The binder covers a surface where an exposed strand edge runs beside a helix, with hydrophobic side chains between them and charged ones nearby. The target is a DUF1652 domain-containing protein from an unclassified Pseudomonas, and the binder is a nanobody that engages it mainly through its CDR3 loop. All structures and binding changes here are computed, and none is confirmed by measurement.

Target sequence: MFLSALELRNIIESSFLPKRCQCTLSPELSMTIKVFGDHQTDQLDLIVTGIDASALTGCREINELIAGLRQELANRAGNQQLRVRAL

Starting nanobody: QVQLVESGGGLVQAGGSLRLSCAASGNTDNIEVMGWYRQTPGSQRELVATIGVRGGRFAGNTNYVDSVKGRFTISGDNAKNTVYLQMSSLKPEDTAVYYCNLVQRAPGYNYRFIYWGQGTQVTVSS

Structure prediction before any mutation:
């Protein structure tokens, strides 16, 4: 049921390869995720803060987090993706 | 997507002054902060100065790294979506590539987009 902090970080960070991703966890179980760009290894593109890691108890919650990060990376990427979808 | 264009770098003697400019274009809604970072070869980018945005305006909430306090001033021009770094009493240690930085609130809760300019070289001769 419970993942270690290391296991949780490894799952999240590996989900964005080949992009570099840093997941850090505070003693209060507040998680920060940084996703970096392809052209410079230190160029930060996206950050999310204040994630309650104690709420990431299963595959559903982790998958939802990863999907949200991917959506925001797509939103940031810009020019070839319409911001408004005609559905 | 946001594009940032820096200008105003160059060669200056110690004790001199330069003014850097950074113009933001593209989707500039929901800007939270703009600022300047600098980088020397072999080091990570370091924060130099930031200015916050409140109510769509550069609000004067500023931060500086200790080494530039009293010498550098960050300011903004809302009409031009442009921030400036006025650098005075320049030292050889200020030599670096200076990068404009912009932080934008993304649609997701507590998500932020980060944008960077191409950089402008500042060289301070002794």
């Amino acid at each position: 049921m419970f993942l270690s902090a290391l296991e949780l970080r490894n799952i999240i960070e590996s989900s964005f390869l080949p992009k570099r991703c840093q997941c850090t966890l505070s003693p209060e179980l507040s998680m920060t995720i940084k996703v970096f760009g392809d052209h410079q290894t230190d160029q930060l593109d996206l950050i999310v803060t204040g994630i309650d890691a104690s709420a990431l108890t299963g595959c559903r919650e982790i998958n939802e987090l990863i999907a949200g990060l991917r959506q925001e990376l797509a939103n940031r990427a810009g020019n070839q993706q319409l911001r408004v979808r005609a559905l | 997507q946001v594009q940032l264009v820096e200008s105003g770098g160059g060669l200056v003697q110690a004790g001199g002054s330069l003014r850097l400019s950074c113009a933001a274009s593209g989707n500039t809604d929901n800007i939270e902060v703009m600022g300047w970072y600098r980088q020397t070869p072999g080091s990570q980018r370091e924060l130099v100065a930031t200015i916050g945005v409140r109510g769509g305006r550069f609000a004067g909430n500023t931060n500086y790294v200790d080494s530039v306090k009293g010498r550098f001033t960050i300011s903004g021009d809302n009409a031009k979506n442009t921030v400036y770094l006025q650098m005075s009493s320049l030292k050889p240690e200020d030599t670096a590539v200076y990068y404009c930085n912009l932080v934008q609130r993304a649609p997701g809760y507590n998500y932020r987009f980060i944008y960077w300019g191409q950089g402008t070289q500042v060289t301070v001769s002794s």

Numbering is sequential along each chain, not an antibody scheme. Each step makes replacements in the baseline, the best design so far. Replaced residues are the binder's, and their contact partners are the target's.

## Step 1

Problem: Asn110 hydrogen-bonds to Thr49, Tyr111 touches Leu46, Val48, Leu69 and Glu72, and Phe113 touches Leu46, Glu72, Asn75 and Arg76. Is predicted binding better after N110S, Y111R and F113S?

Solution: No, it is far worse, with no reliable placement of the binder. Losing two rings probably strips the cover from hydrophobic target residues.

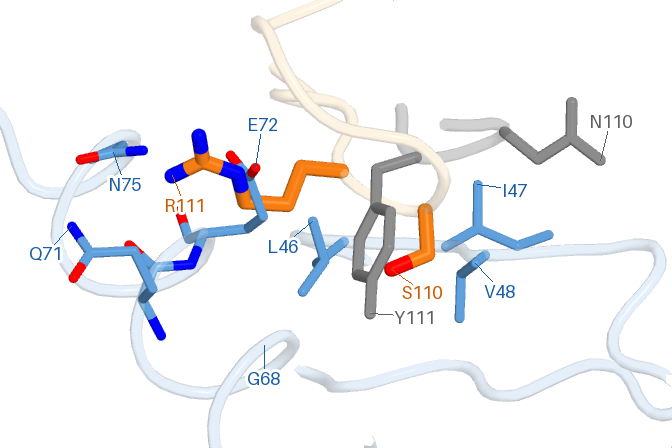
Y111R and N110S on the earlier pose near target Leu46, Val48 and Glu72, with old side chains gray, new ones orange and target residues blue. Throughout, dashed lines are the polar contacts of just the one model drawn; the discussion ignores those that don't recur across predictions.

## Step 2

Problem: Gly108's backbone bonds to Glu72, Tyr111 lies between strand and helix, and Ile114 touches Leu44 and Asp45. Will the target be bound less tightly after G108L, Y111R and I114T?

Solution: Yes, far less tightly in the prediction, and the pose is uncertain. Arg111 may again put charge among hydrophobic side chains.

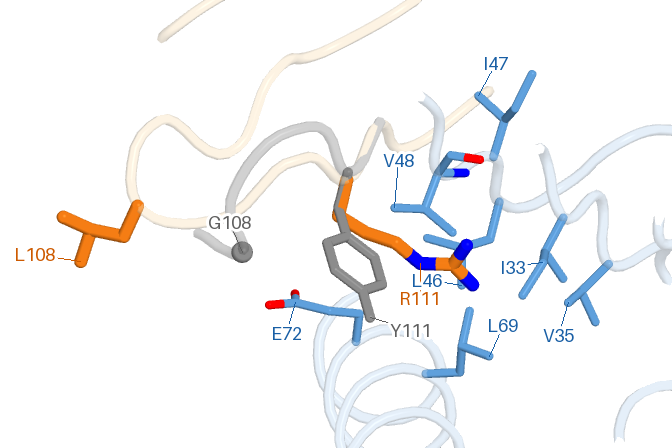
Y111R and G108L on the earlier pose near target Val48, Leu69 and Glu72.

## Step 3

Problem: Gly108 offers Glu72 only a backbone hydrogen bond, and Tyr109 grazes Val48. Characterise the predicted outcome of G108R with Y109P.

Solution: Improved binding, and this becomes the baseline. Arg108 touches Gly68, hydrogen-bonds to Gln71 and forms a salt bridge with Glu72. Binder Arg45 reaches Gln43, while Asn110 loses its side-chain bond to Thr49. Charge pairing plausibly helps, although Pro109, without lasting target contact, may contribute by stiffening the loop.

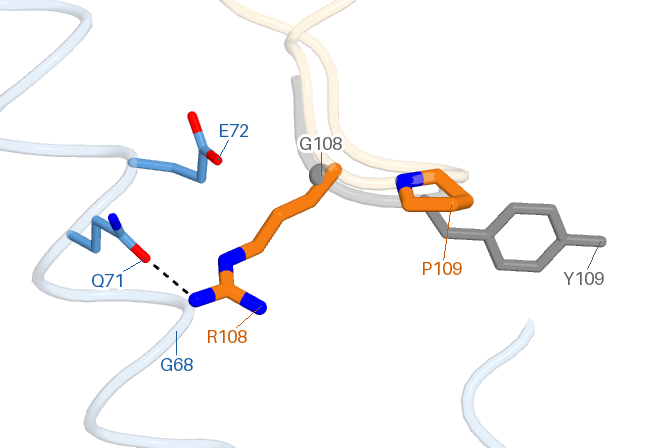
G108R and Y109P with target Gly68, Gln71 and Glu72.

## Step 4

Problem: Tyr111 now touches Gly68 too, and Tyr115 rests against Arg76. Is complex formation favoured or disfavoured by Y111A and Y115R?

Solution: Strongly disfavoured, as modelled. Ala111 keeps only Val48, and Arg115 bonds to Arg76's backbone but brings like charges together. Binder Arg108 loses its hydrogen bond and salt bridge. Lost packing and repulsion probably outweigh a few new contacts elsewhere.

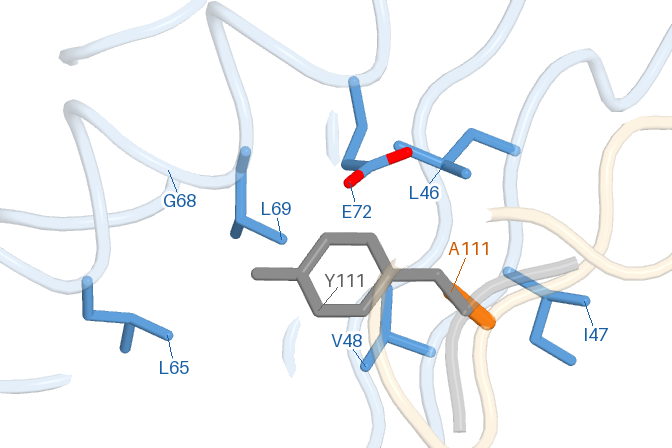
Y111A with target Leu46, Val48, Leu69 and Glu72.

## Step 5

Problem: Asn110 pairs backbones with Thr49, Phe113 lies against Leu46 and the helix, and Ile114 touches Leu44 and Asp45. Do N110L, F113Y and I114L render the binder less effective?

Solution: No, it is predicted to be more effective and becomes the baseline. Leu110 keeps the pairing, Tyr113 trades Asn75 contact for a hydrogen bond to Glu72, and Leu114 additionally reaches Leu46 and Ile47. Binder Arg45 leaves Gln43. The new bond and broader packing could both help.

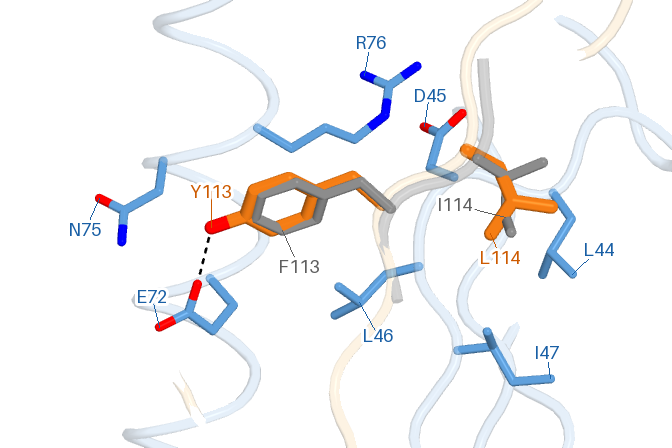
I114L and F113Y with target Leu44 through Ile47, Glu72 and Arg76.

## Step 6

Problem: Arg108 bonds to Gln71 and Glu72, Leu110 to Thr49's backbone, and Tyr113 to Glu72. Relative to the baseline, is the R108N, L110T, Y113F variant tighter or looser?

Solution: Much looser, by prediction. Thr110 preserves the backbone pairing, but Asn108 only brushes Glu72, Phe113 cannot hydrogen-bond to it, and binder Tyr111 leaves Gly68. A weakened polar grip on the helix is the likely cause.

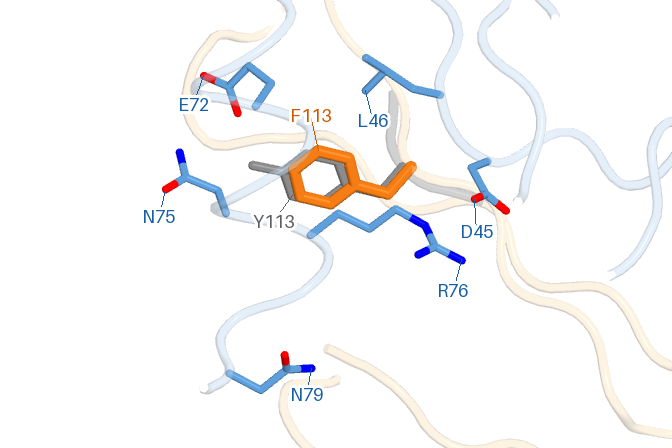
Y113F with target Leu46, Glu72, Asn75 and Arg76.

## Step 7

Problem: Arg108 holds Gln71 and Glu72, Leu110 pairs with Thr49, and Leu114 spans Leu44 through Ile47. Is binding better after the reversions R108G, L110N and L114I?

Solution: No, computed binding is far worse. Gly108 and Asn110 recover their original hydrogen bonds, but the salt bridge disappears and Ile114 misses Leu46 and Ile47. Binder Pro109 and Tyr113 apparently cannot sustain the gains alone.

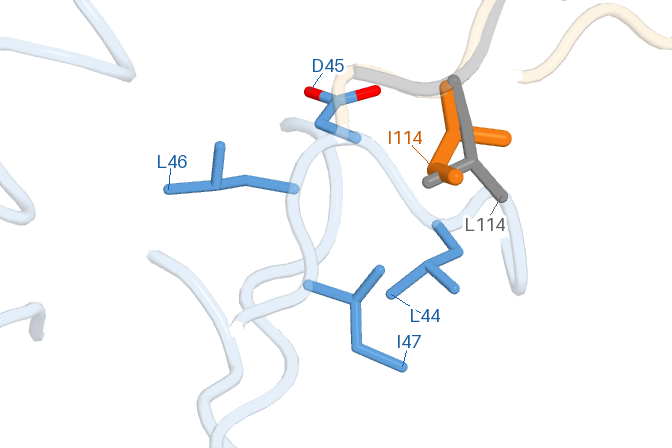
L114I with target Leu44 through Ile47.

## Step 8

Problem: Ala106 skims Glu72, Tyr111 sits between strand and helix, and Leu114 covers the strand. Will the target be bound less tightly after A106L, Y111D and L114D?

Solution: Yes, much less tightly in the model, which finds no dependable pose. The aspartates likely suit neither the hydrophobic surface nor target Asp45 and Glu72.

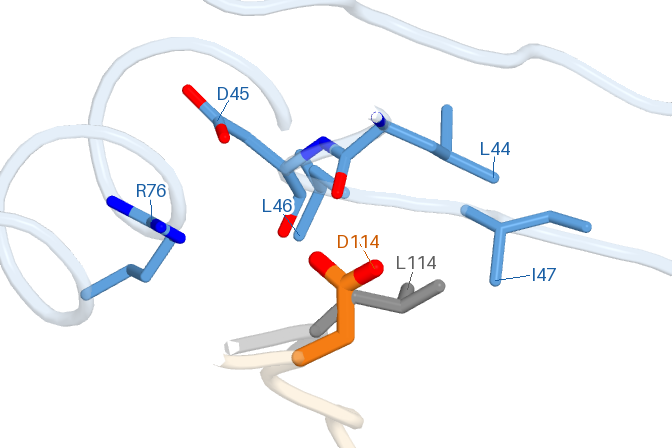
L114D on the earlier pose near target Leu44 through Ile47.

## Step 9

Problem: Ala106 lightly meets Glu72, Leu114 lies along the strand, and Tyr115 touches Arg76 and Gln80. Characterise the outcome of A106R, L114W and Y115F.

Solution: Greatly impaired predicted binding, with the pose unresolved. Tryptophan may be too bulky here, though its effect is not isolated.

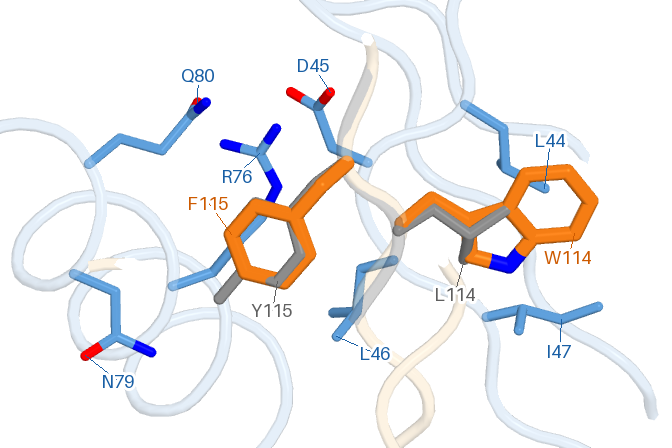
L114W and Y115F on the earlier pose near target Leu44, Ile47, Arg76 and Gln80.

## Step 10

Problem: Arg112 pairs backbones with Ile47 and leans against it, while Tyr115 meets Arg76 and Gln80. Is complex formation favoured or disfavoured by R112L and Y115F?

Solution: Heavily disfavoured in the computation, without a trustworthy pose. The earlier contacts do not explain this, since both replacements could seemingly preserve them.

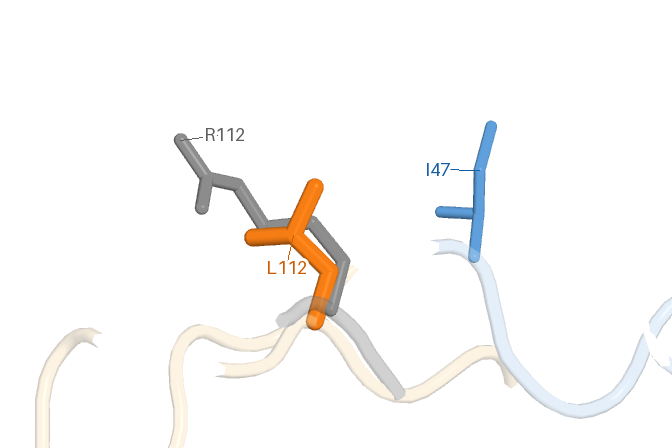
R112L on the earlier pose beside target Ile47.

## Step 11

Problem: Tyr111 and Leu114 both touch Leu46, along with Val48 and Ile47 respectively. Do Y111S and L114S render the binder less effective?

Solution: Yes, it is expected to be far less effective, and its placement is unclear. Small polar serines probably leave this hydrophobic patch uncovered.

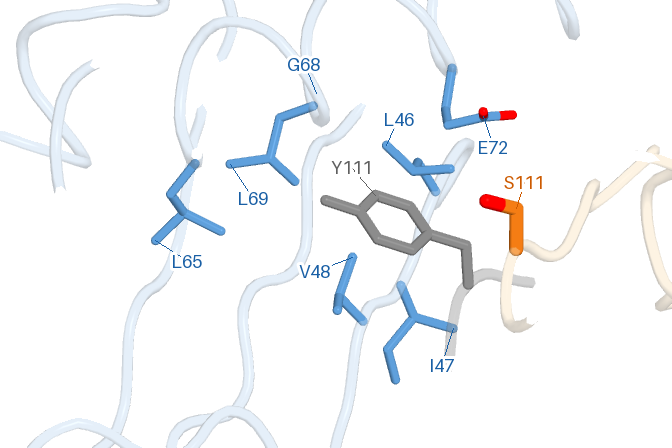
Y111S on the earlier pose near target Leu46, Val48 and Leu69.

## Step 12

Problem: Ala106 is just within reach of Glu72, and Tyr115 contacts Arg76 and Gln80. Is the A106E, Y115F variant tighter or looser than the baseline?

Solution: Far looser, as predicted, with no settled pose. Glu106 may repel Glu72, but the missing tyrosine hydroxyl could also matter.

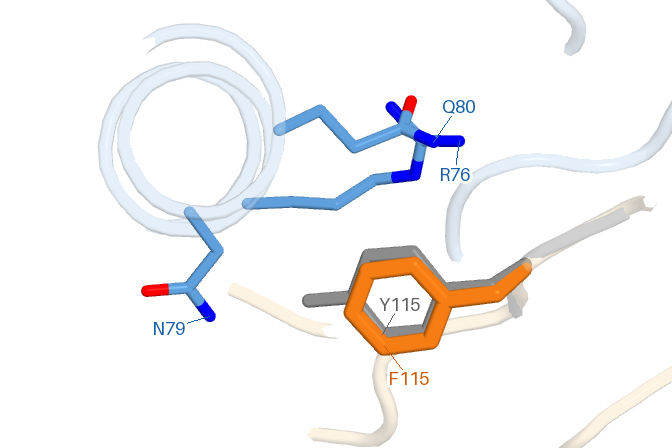
Y115F on the earlier pose near target Arg76, Asn79 and Gln80.

## Step 13

Problem: Thr28 in CDR1 has no persistent contact, Arg108 holds Gln71 and Glu72, and Leu114 spans Leu44 through Ile47. Is binding better after T28I, R108Y and L114I?

Solution: No, modelled binding is much worse. Ile28 stays uninvolved, Tyr108 only grazes Glu72, and Ile114 loses Leu46. The missing salt bridge and reduced packing are plausible causes.

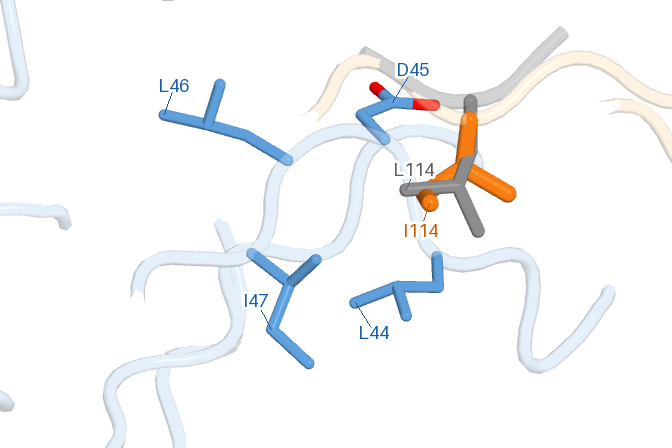
L114I with target Leu44 through Ile47.

## Step 14

Problem: Tyr111 and Tyr113 both touch Leu46 and Glu72. Will the target be bound less tightly after Y111E and Y113D?

Solution: Yes, far less tightly by prediction, and no convincing pose emerges. Two acids likely repel Glu72 while sacrificing the aromatic packing.

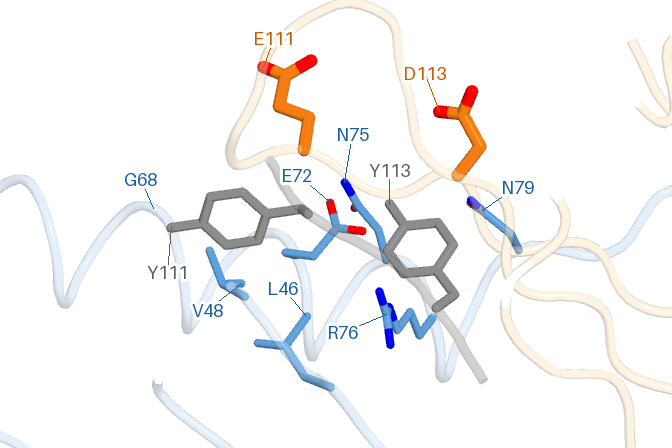
Y111E and Y113D with target Leu46, Val48, Glu72 and Arg76.

## Step 15

Problem: Tyr111 touches strand and helix, Tyr113 hydrogen-bonds to Glu72, and Tyr115 meets Arg76 and Gln80. Characterise the outcome of Y111F, Y113E and Y115L.

Solution: Severely impaired computed binding, with a doubtful pose. Glu113 beside Glu72 is a likely liability, so phenylalanine at 111 cannot be judged separately.

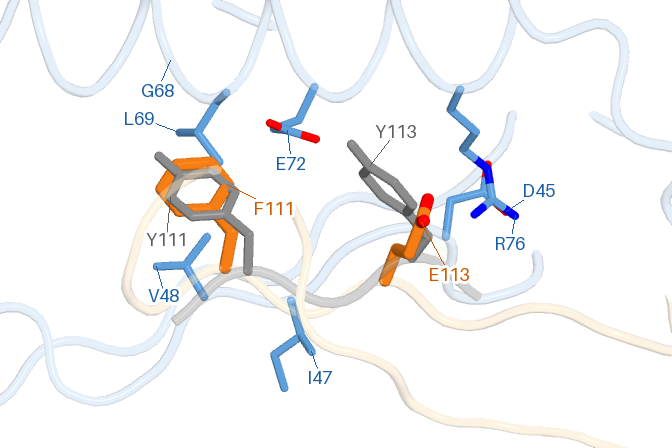
Y111F and Y113E with target Val48, Leu69, Glu72 and Arg76.

## Step 16

Problem: Arg108 bridges to Glu72, Arg112 rests against Ile47, and Leu114 covers the strand. Is complex formation favoured or disfavoured by R108L, R112D and L114M?

Solution: Strongly disfavoured in the prediction, with no reliable arrangement. Removing two positive charges and adding a negative one probably suits this acidic region poorly.

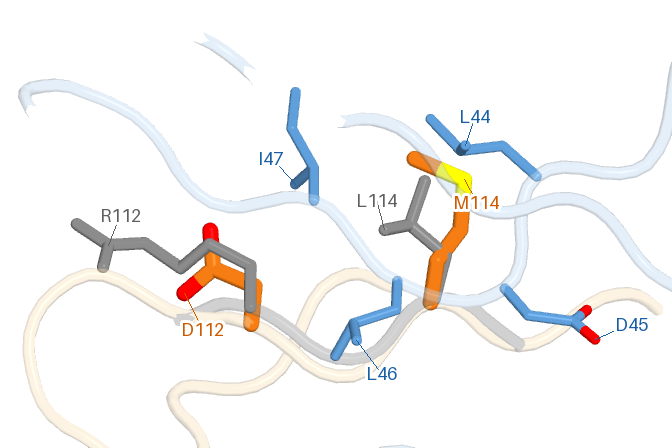
L114M and R112D on the earlier pose near target Leu44 through Ile47.

## Step 17

Problem: Tyr111 contacts Leu46, Val48 and the helix, Arg112 contacts Ile47, and Tyr115 contacts Arg76 and Gln80. Do Y111R, R112Y and Y115F render the binder less effective?

Solution: Yes, far less effective as modelled, and the pose is undetermined. Neighbouring strand residues point opposite ways, so Tyr112 probably cannot fill the space Tyr111 vacates.

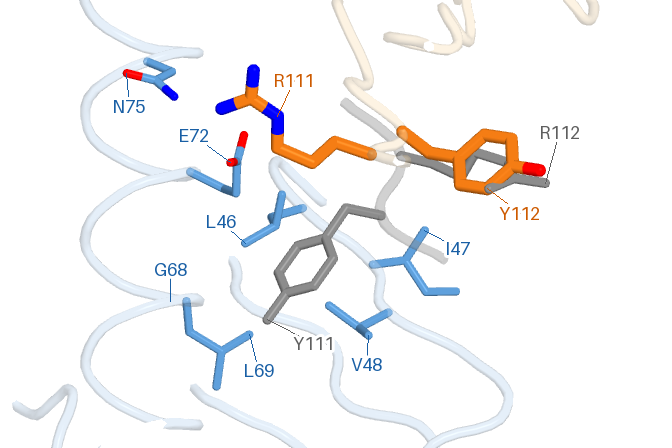
Y111R and R112Y on the earlier pose near target Leu46, Ile47, Val48 and Glu72.

## What the predictions favour

The best design comes from step 5 and carries G108R, Y109P, N110L, F113Y and I114L. It is predicted to bind far better than the starting nanobody, with a confidently modelled interface.

Final nanobody: QVQLVESGGGLVQAGGSLRLSCAASGNTDNIEVMGWYRQTPGSQRELVATIGVRGGRFAGNTNYVDSVKGRFTISGDNAKNTVYLQMSSLKPEDTAVYYCNLVQRAPRPLYRYLYWGQGTQVTVSS

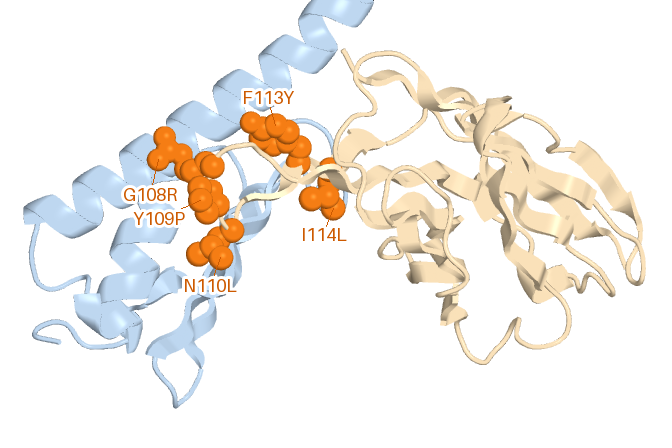
The final complex, target pale blue and binder pale orange, with changed side chains as orange spheres.

The predictions favour a CDR3 whose backbone at 110, 112 and 114 pairs with target Thr49, Ile47 and Asp45. Binder Tyr111 and Leu114 cover the hydrophobic strand residues, while Arg108 and Tyr113 hold target Glu72 through a salt bridge and a hydrogen bond. Binder Arg112, Tyr115 and Trp116 complete the contact at target Ile47, Arg76 and Gln43 respectively.

They disfavour small or charged residues at 111, acids near target Asp45 or Glu72, positive charge beside target Arg76, and polar or very bulky residues at 114. Because every step combines replacements, each individual preference remains an inference.